# A helical minibinder against ribose 5-phosphate isomerase B

The starting design is a 73-residue minibinder that rests its first two helices, and the loop between them, against ribose 5-phosphate isomerase B from Alphaproteobacteria.

Target sequence: MSIFIASDHAGFELKEYLQTQFNLLNLGTHNEESCDYPVFAKKLAIRLKNDDKGILICGTGIGMSIAANRFKNIRAALCFNEEMAKLARQHNDANILVLGARIISPETAKTCVEKFLSTDFEGGRHQRRLELIDI

Starting design: GQTERQAQRIIRVWRTYARRLERDPNYASLEQVEKEIATIEERKRRDQGKNAAQFDEIIQRAKAALERRRRAQ

This is the structural model for those sequences.
């Protein structure tokens, strides 16, 4: 299992911080110059395999969430707190955590990542709901 | 321990956070700001004095923003 991270320029500092706290594979951006978030959403989405997880960061997280969810095997969840990150795993089998660097604090971002990576999918009735999404 | 590069990444993200607290009084709750200050103080302790002035700047700015929010309630 690999854990990938990517951001646009708005998420750059938070992405760099999270790399000090977790063992993450950085897919860019690599500096603070203005860039296009969909490029990094795609780069991470096509790299993600079976049990891999991803973290995508932009200013609000909204753009990253929209872009990543255009890919079939991606369930990207925009989360504002650790409870959302937990439930995204438990109920929705999310494989990408999306964060808004201008919205949440650095400590909240860290706790979201901790909870996202440590929480298992519950299965059961939630699996049926995922199958309806994937049609 | 943390490397100097890691310390600078930590300092930068919290300096940006402190600036946001100063610019937007509605950005974060009192509880959240208190948690962040505690985290910054722990990071300063782990830095073992190497970047004390930069951590103190951030802590002072965040504490001032916290106090302004308390008075506004």
């Amino acid at each position: 299992m690999s854990i990938f991270i990517a951001s646009d320029h708005a998420g750059f500092e938070l992405k760099e911080y999270l790399q000090t706290q977790f063992n993450l594979l950085n897919l860019g951006t690599h500096n603070e110059e203005s860039c296009d978030y969909p490029v990094f959403a795609k780069k991470l989405a096509i790299r993600l395999k079976n049990d891999d997880k991803g973290i995508l960061i932009c200013g609000t997280g909204i753009g990253m969430s929209i872009a990543a969810n255009r890919f079939k095997n991606i369930r990207a969840a925009l989360c504002f707190n650790e409870e959302m990150a937990k439930l995204a795993r438990q109920h929705n089998d999310a494989n990408i955590l999306v964060l808004g660097a201008r919205i949440i604090s650095p400590e909240t971002a860290k706790t979201c990542v901790e909870k996202f990576l440590s929480t298992d999918f519950e299965g059961g009735r939630h699996q049926r709901r995922l199958e309806l999404i994937d049609i | 321990g943390q490397t100097e590069r890691q310390a600078q990444r930590i300092i930068r993200v919290w300096r940006t956070y402190a600036r946001r607290l100063e610019r937007d009084p509605n950005y974060a709750s009192l509880e959240q700001v208190e948690k962040e200050i505690a985290t910054i103080e722990e990071r300063k302790r782990r830095d073992q004095g190497k970047n004390a002035a930069q951590f103190d700047e951030i802590i002072q700015r965040a504490k001032a923003a916290l106090e302004r929010r308390r008075r506004a309630q």

Helix 1 lies along the target helix bearing E13, E16, Y17 and T20, with binder V13 and W14 touching both Y17 and P106 of the target. Binder R20 and Y27 hydrogen-bond to the backbone of the target's A101–S105 loop, while helix 2 supplies polar contacts around target S105. All structures and changes in binding come from computation, and no measurement confirms them.

## The N-terminus and the helical face

Q2Y performs on a par with the starting design in silico. Neither side chain keeps a contact with the target from this N-terminal position. Although some contacts shift elsewhere, the start remains the incumbent, the design on which the next mutant is built and against which it is judged.

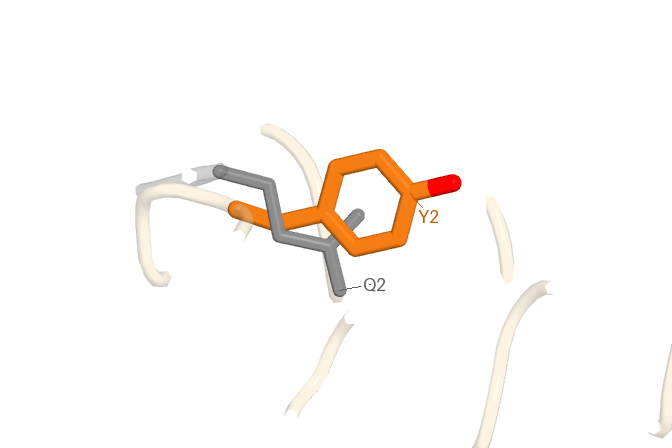
Q2Y has no target residue near enough to draw; close-ups show old side chains in gray, new ones in orange and target residues in blue. Throughout, dashed lines are the polar contacts of just the one model drawn; a bond that most other predictions lack is treated as absent in the text.

The double mutant W14I/E36I underperforms severely and is set aside. In the incumbent, W14 lies against target Y17 and P106, and E36 hydrogen-bonds to target S105 and the E107 backbone. Isoleucine offers neither a broad ring nor a polar group, but the mutant cannot be placed reliably on the target, so the cause remains uncertain.

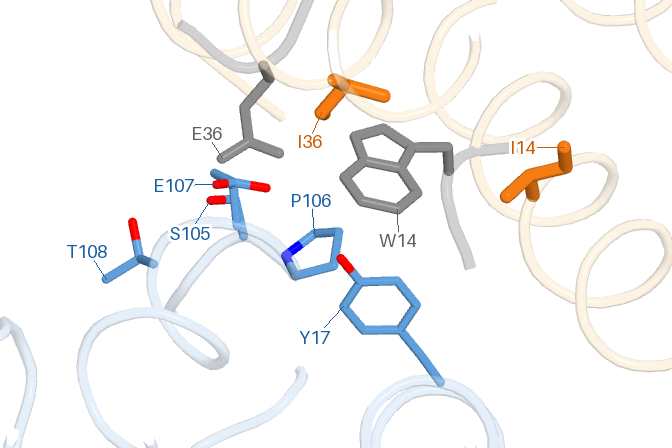
W14I/E36I beside target Y17 and S105–T108.

R9A outperforms the start in silico and becomes the incumbent. On helix 1, the arginine forms a salt bridge with target E16 and touches T20, whereas alanine only touches E16. Binder R12 also loses its bridge to target E13. These losses do not explain the gain, though they suggest that the bridges are dispensable.

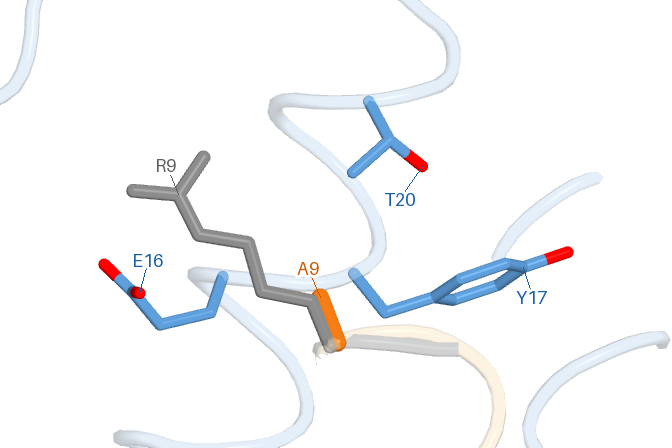
R9A with target E16, Y17 and T20.

## The polar contacts of helix 2

E36D draws level with the incumbent and is not kept. The shorter acid preserves the hydrogen bond to target S105 while giving up its contacts with E107, so glutamate's extra reach appears unnecessary.

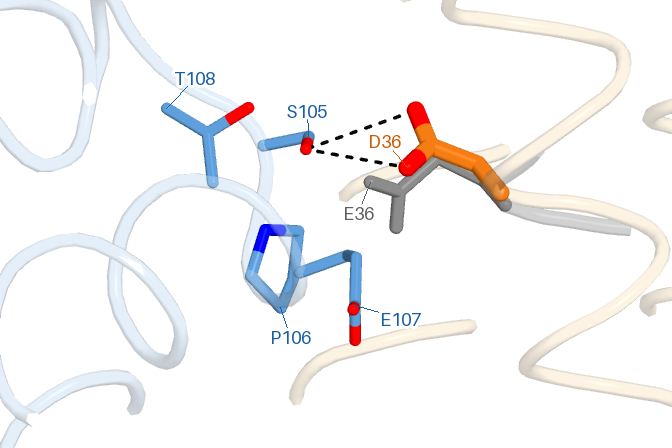
E36D beside target S105–T108.

At the same position, E36Y underperforms by a wide margin. Tyrosine keeps none of glutamate's contacts with target S105 and E107. A carboxylate can accept hydrogen bonds from the serine and exposed backbone at the start of this target helix, where a bulky ring probably fits poorly.

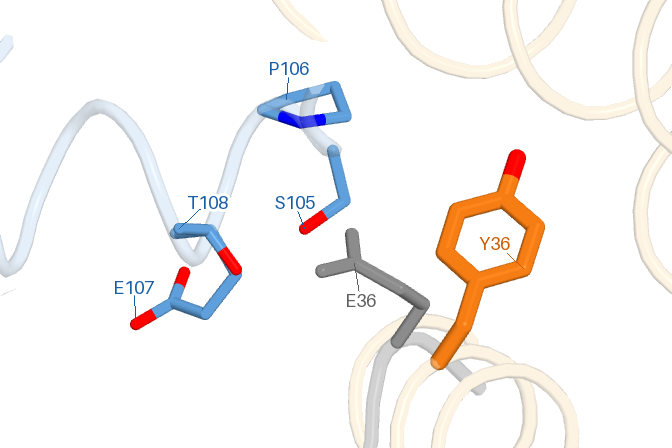
E36Y beside target S105–T108.

With R43H, the design outperforms the incumbent in silico, and the mutation is carried forward. The arginine hydrogen-bonds to target Q21 but sits near the positive charge of K110. Histidine instead rests against target Y17 and hydrogen-bonds to it. Both the ring contact and relief of charge repulsion may contribute.

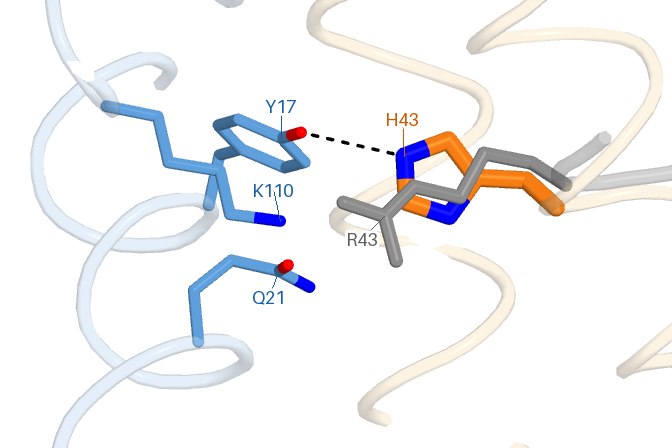
R43H among target Y17, Q21 and K110.

## Around target Y17 and P106

V13A/A62L underperforms and is dropped. On helix 1, valine touches target E13, L14, Y17 and P106, but alanine reaches only the latter two. Position 62, on helix 3, has no lasting target contact in either form. Poorer central packing is a plausible cause, although an effect of L62 on the fold cannot be excluded.

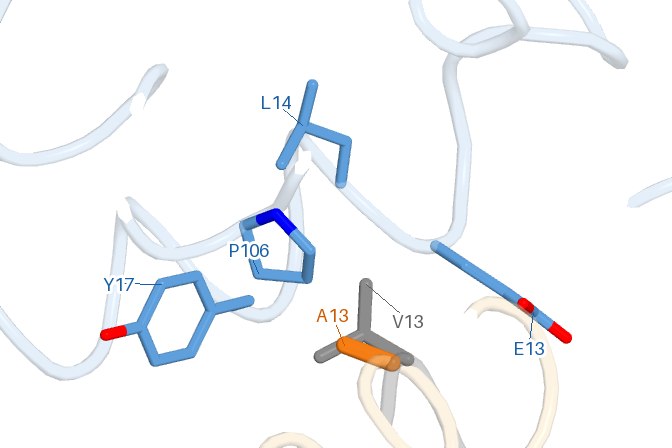
V13A with target E13, L14, Y17 and P106.

The I10L/H43N mutant underperforms heavily in silico. Leucine retains contact with target Y17 but loses T20, and asparagine gives up both the packing and the hydrogen bond that histidine makes with that tyrosine. Binder W14 loses touch with it too. Uncovering target Y17 seems costly, but the two mutations cannot be judged separately.

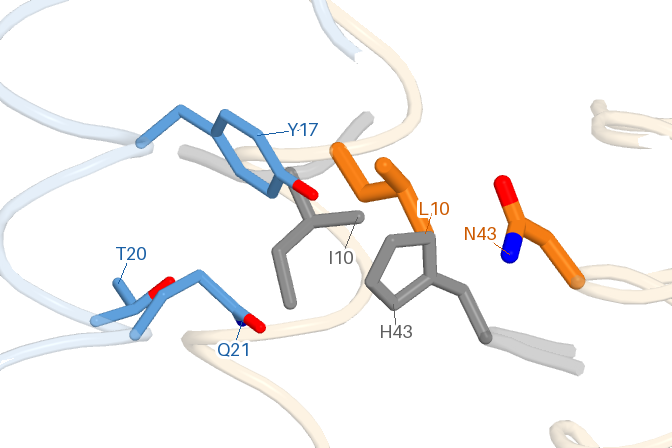
I10L/H43N with target Y17, T20 and Q21.

Q32N makes no appreciable difference, and the incumbent stands. Shortening this helix 2 amide removes its hydrogen bond to target T108, which suggests that the bond adds little to predicted binding.

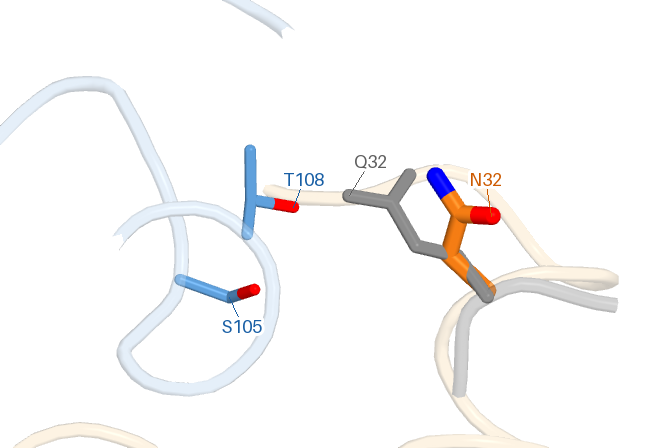
Q32N near target S105 and T108.

W14E ties with the incumbent in silico and is not adopted. Tryptophan spans target Y17, P106 and E107, while glutamate touches only P106. The contacts do not explain why so drastic a change is tolerated, but they caution against judging a residue's importance by its footprint.

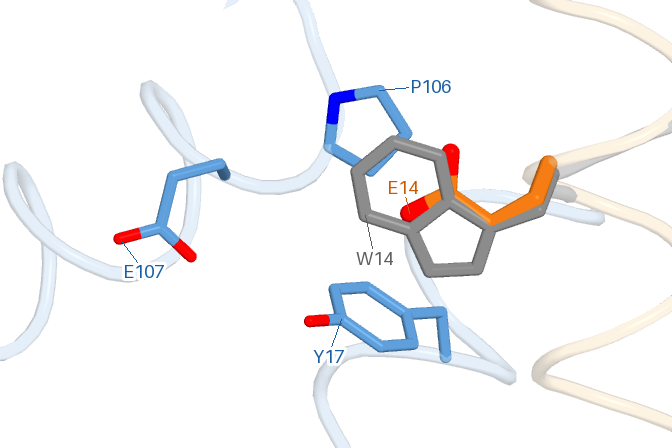
W14E with target Y17, P106 and E107.

The binder mutation Y17F also matches the incumbent without replacing it. Either ring lies against target S105 and P106, so this helix 1 position appears to have no need of the hydroxyl.

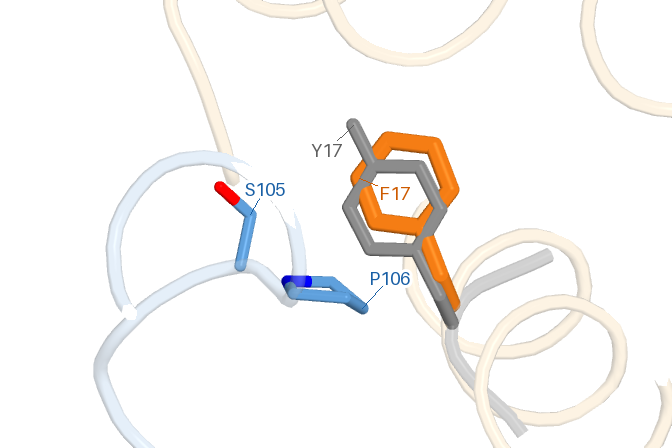
Binder Y17F against target S105 and P106.

## Along the target's A101–T108 segment

E36D/T39A outperforms in silico, and both helix 2 mutations pass into the incumbent. Aspartate keeps the hydrogen bond to target S105 but no longer touches E107. Alanine stays against E107 without threonine's hydrogen bond to it. The smaller pair may sit more comfortably here. E36D alone is neutral in an earlier background, which points toward T39A or the combination without settling the matter.

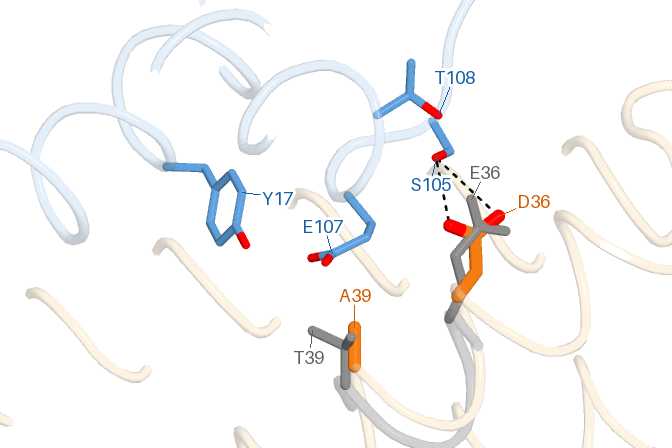
E36D/T39A with target Y17, S105, E107 and T108.

Against this incumbent, Y27L/D36R underperforms and is discarded. In the binder's loop, leucine loses tyrosine's contact with target I103 and its hydrogen bond to the I104 backbone. Arginine keeps the bond to target S105, adding another to T108 and a salt bridge with E107, while binder R20 gains backbone bonds to the target loop. Losing the tyrosine may outweigh these additions, or arginine may carry a cost of its own.

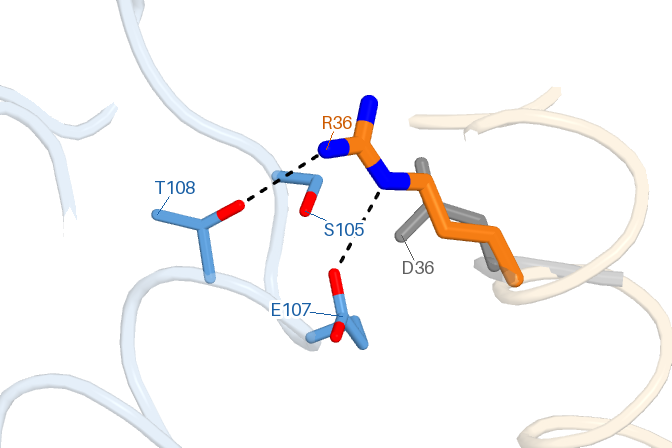
D36R with target S105, E107 and T108.

R20E/Q32M likewise underperforms in silico. The helix 1 arginine hydrogen-bonds to the backbone of target A101 and leans on R102 despite their like charges. Glutamate does neither, and methionine merely grazes target T108 in place of glutamine's hydrogen bond. Since Q32N sheds that bond harmlessly, R20E is the likelier cause, though it is not tested alone.

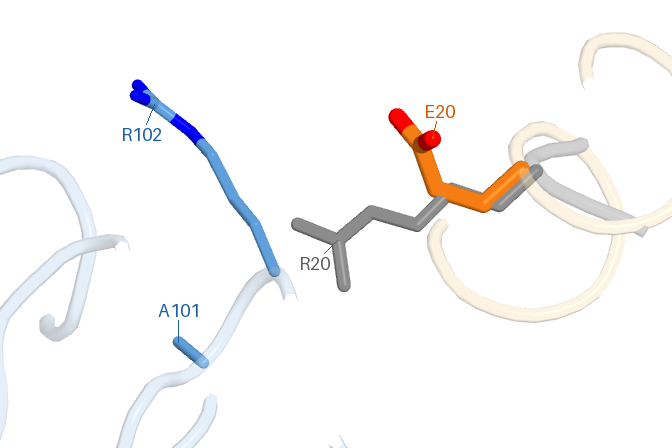
R20E beside target A101 and R102.

## Along the target's E13–Q21 helix

I10T comes out even with the incumbent, which keeps its isoleucine. Threonine, also branched at the β-carbon, still touches target Y17 but no longer reaches T20, so the latter contact seems expendable.

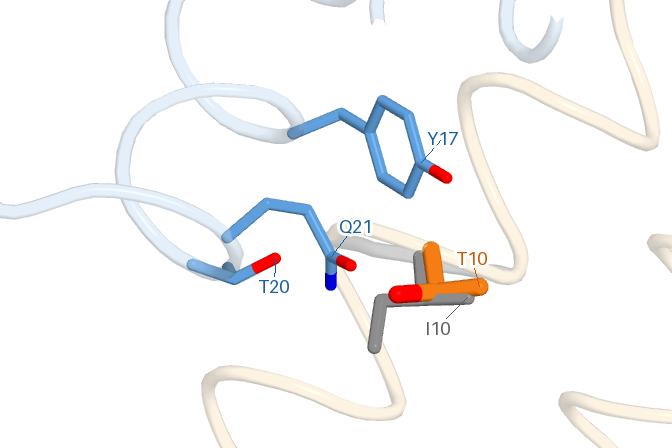
I10T with target Y17, T20 and Q21.

T16R leaves performance in silico essentially unchanged and is not retained. On helix 1, it exchanges a hydrogen bond to target E13 for salt bridges with target E13 and E32. The cost of ordering and desolvating a long charged side chain may offset the attraction.

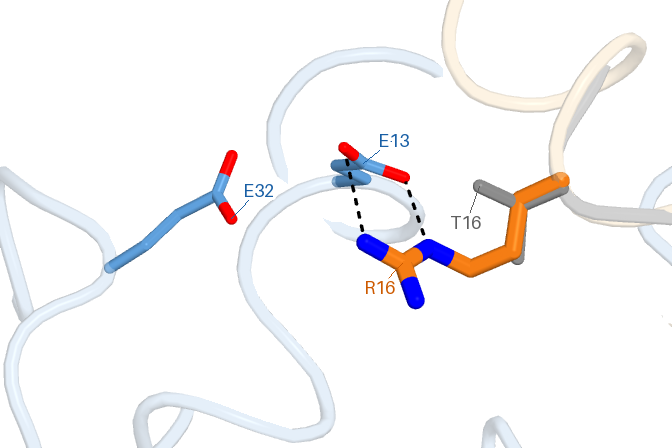
T16R with target E13 and E32.

Q2Y/A28P outperforms the incumbent in silico and succeeds it. In this mutant, tyrosine hydrogen-bonds to target Q21, where the binder's glutamine has no steady partner. Neither residue at position 28 holds a target contact, but proline may stiffen the binder's loop. Neighbouring Y27 shifts its hydrogen bond from the backbone of target I104 to that of I103, and binder R20 picks up I104. Because Q2Y alone is neutral in the starting design, the gain may depend on the proline or on the intervening mutations.

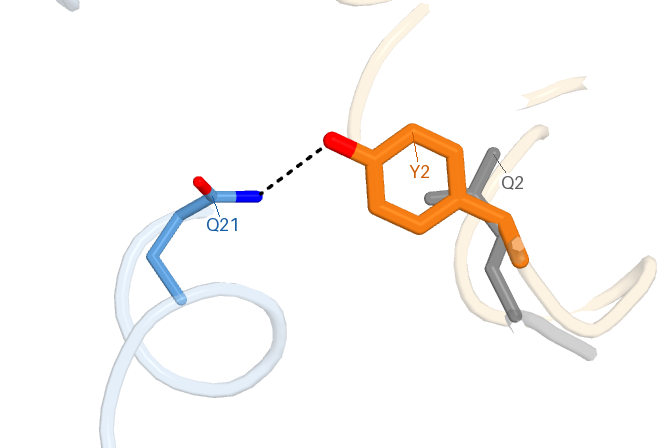
Q2Y beside target Q21.

## What the target asks of a binder

The best design overall carries Q2Y/R9A/A28P/E36D/T39A/R43H. It far outperforms the start in silico, and its interface is predicted with confidence.

Final design: GYTERQAQAIIRVWRTYARRLERDPNYPSLEQVEKDIAAIEEHKRRDQGKNAAQFDEIIQRAKAALERRRRAQ

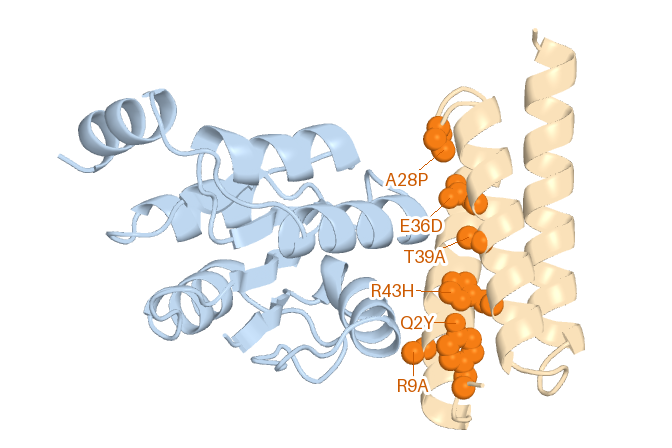
The final complex, with the target in pale blue, the binder in pale orange and side chains that differ from the start as orange spheres.

The predictions favor a binder that covers target Y17 and P106. A histidine at binder position 43 both packs against and hydrogen-bonds to the target tyrosine, supported by valine at 13, a β-branched residue at 10 and either tyrosine or phenylalanine at 17. Near target S105 and E107, they favor an acid at binder position 36, with aspartate and A39 the best pairing tried. Binder R20 and Y27 hold the backbone of the target loop and appear worth keeping, although their evidence, like that for V13, comes from double mutants. At the edges of the binder's interface, alanine is preferred to arginine at 9, and Y2 with P28 is favored as a pair.

The changes to avoid are a bulky residue at binder position 36 and mutations that strip contacts from 13, 20, 27 or 43. Positions 14, 16 and 32 tolerate the single mutations tried, and added salt bridges are no guarantee of stronger predicted binding.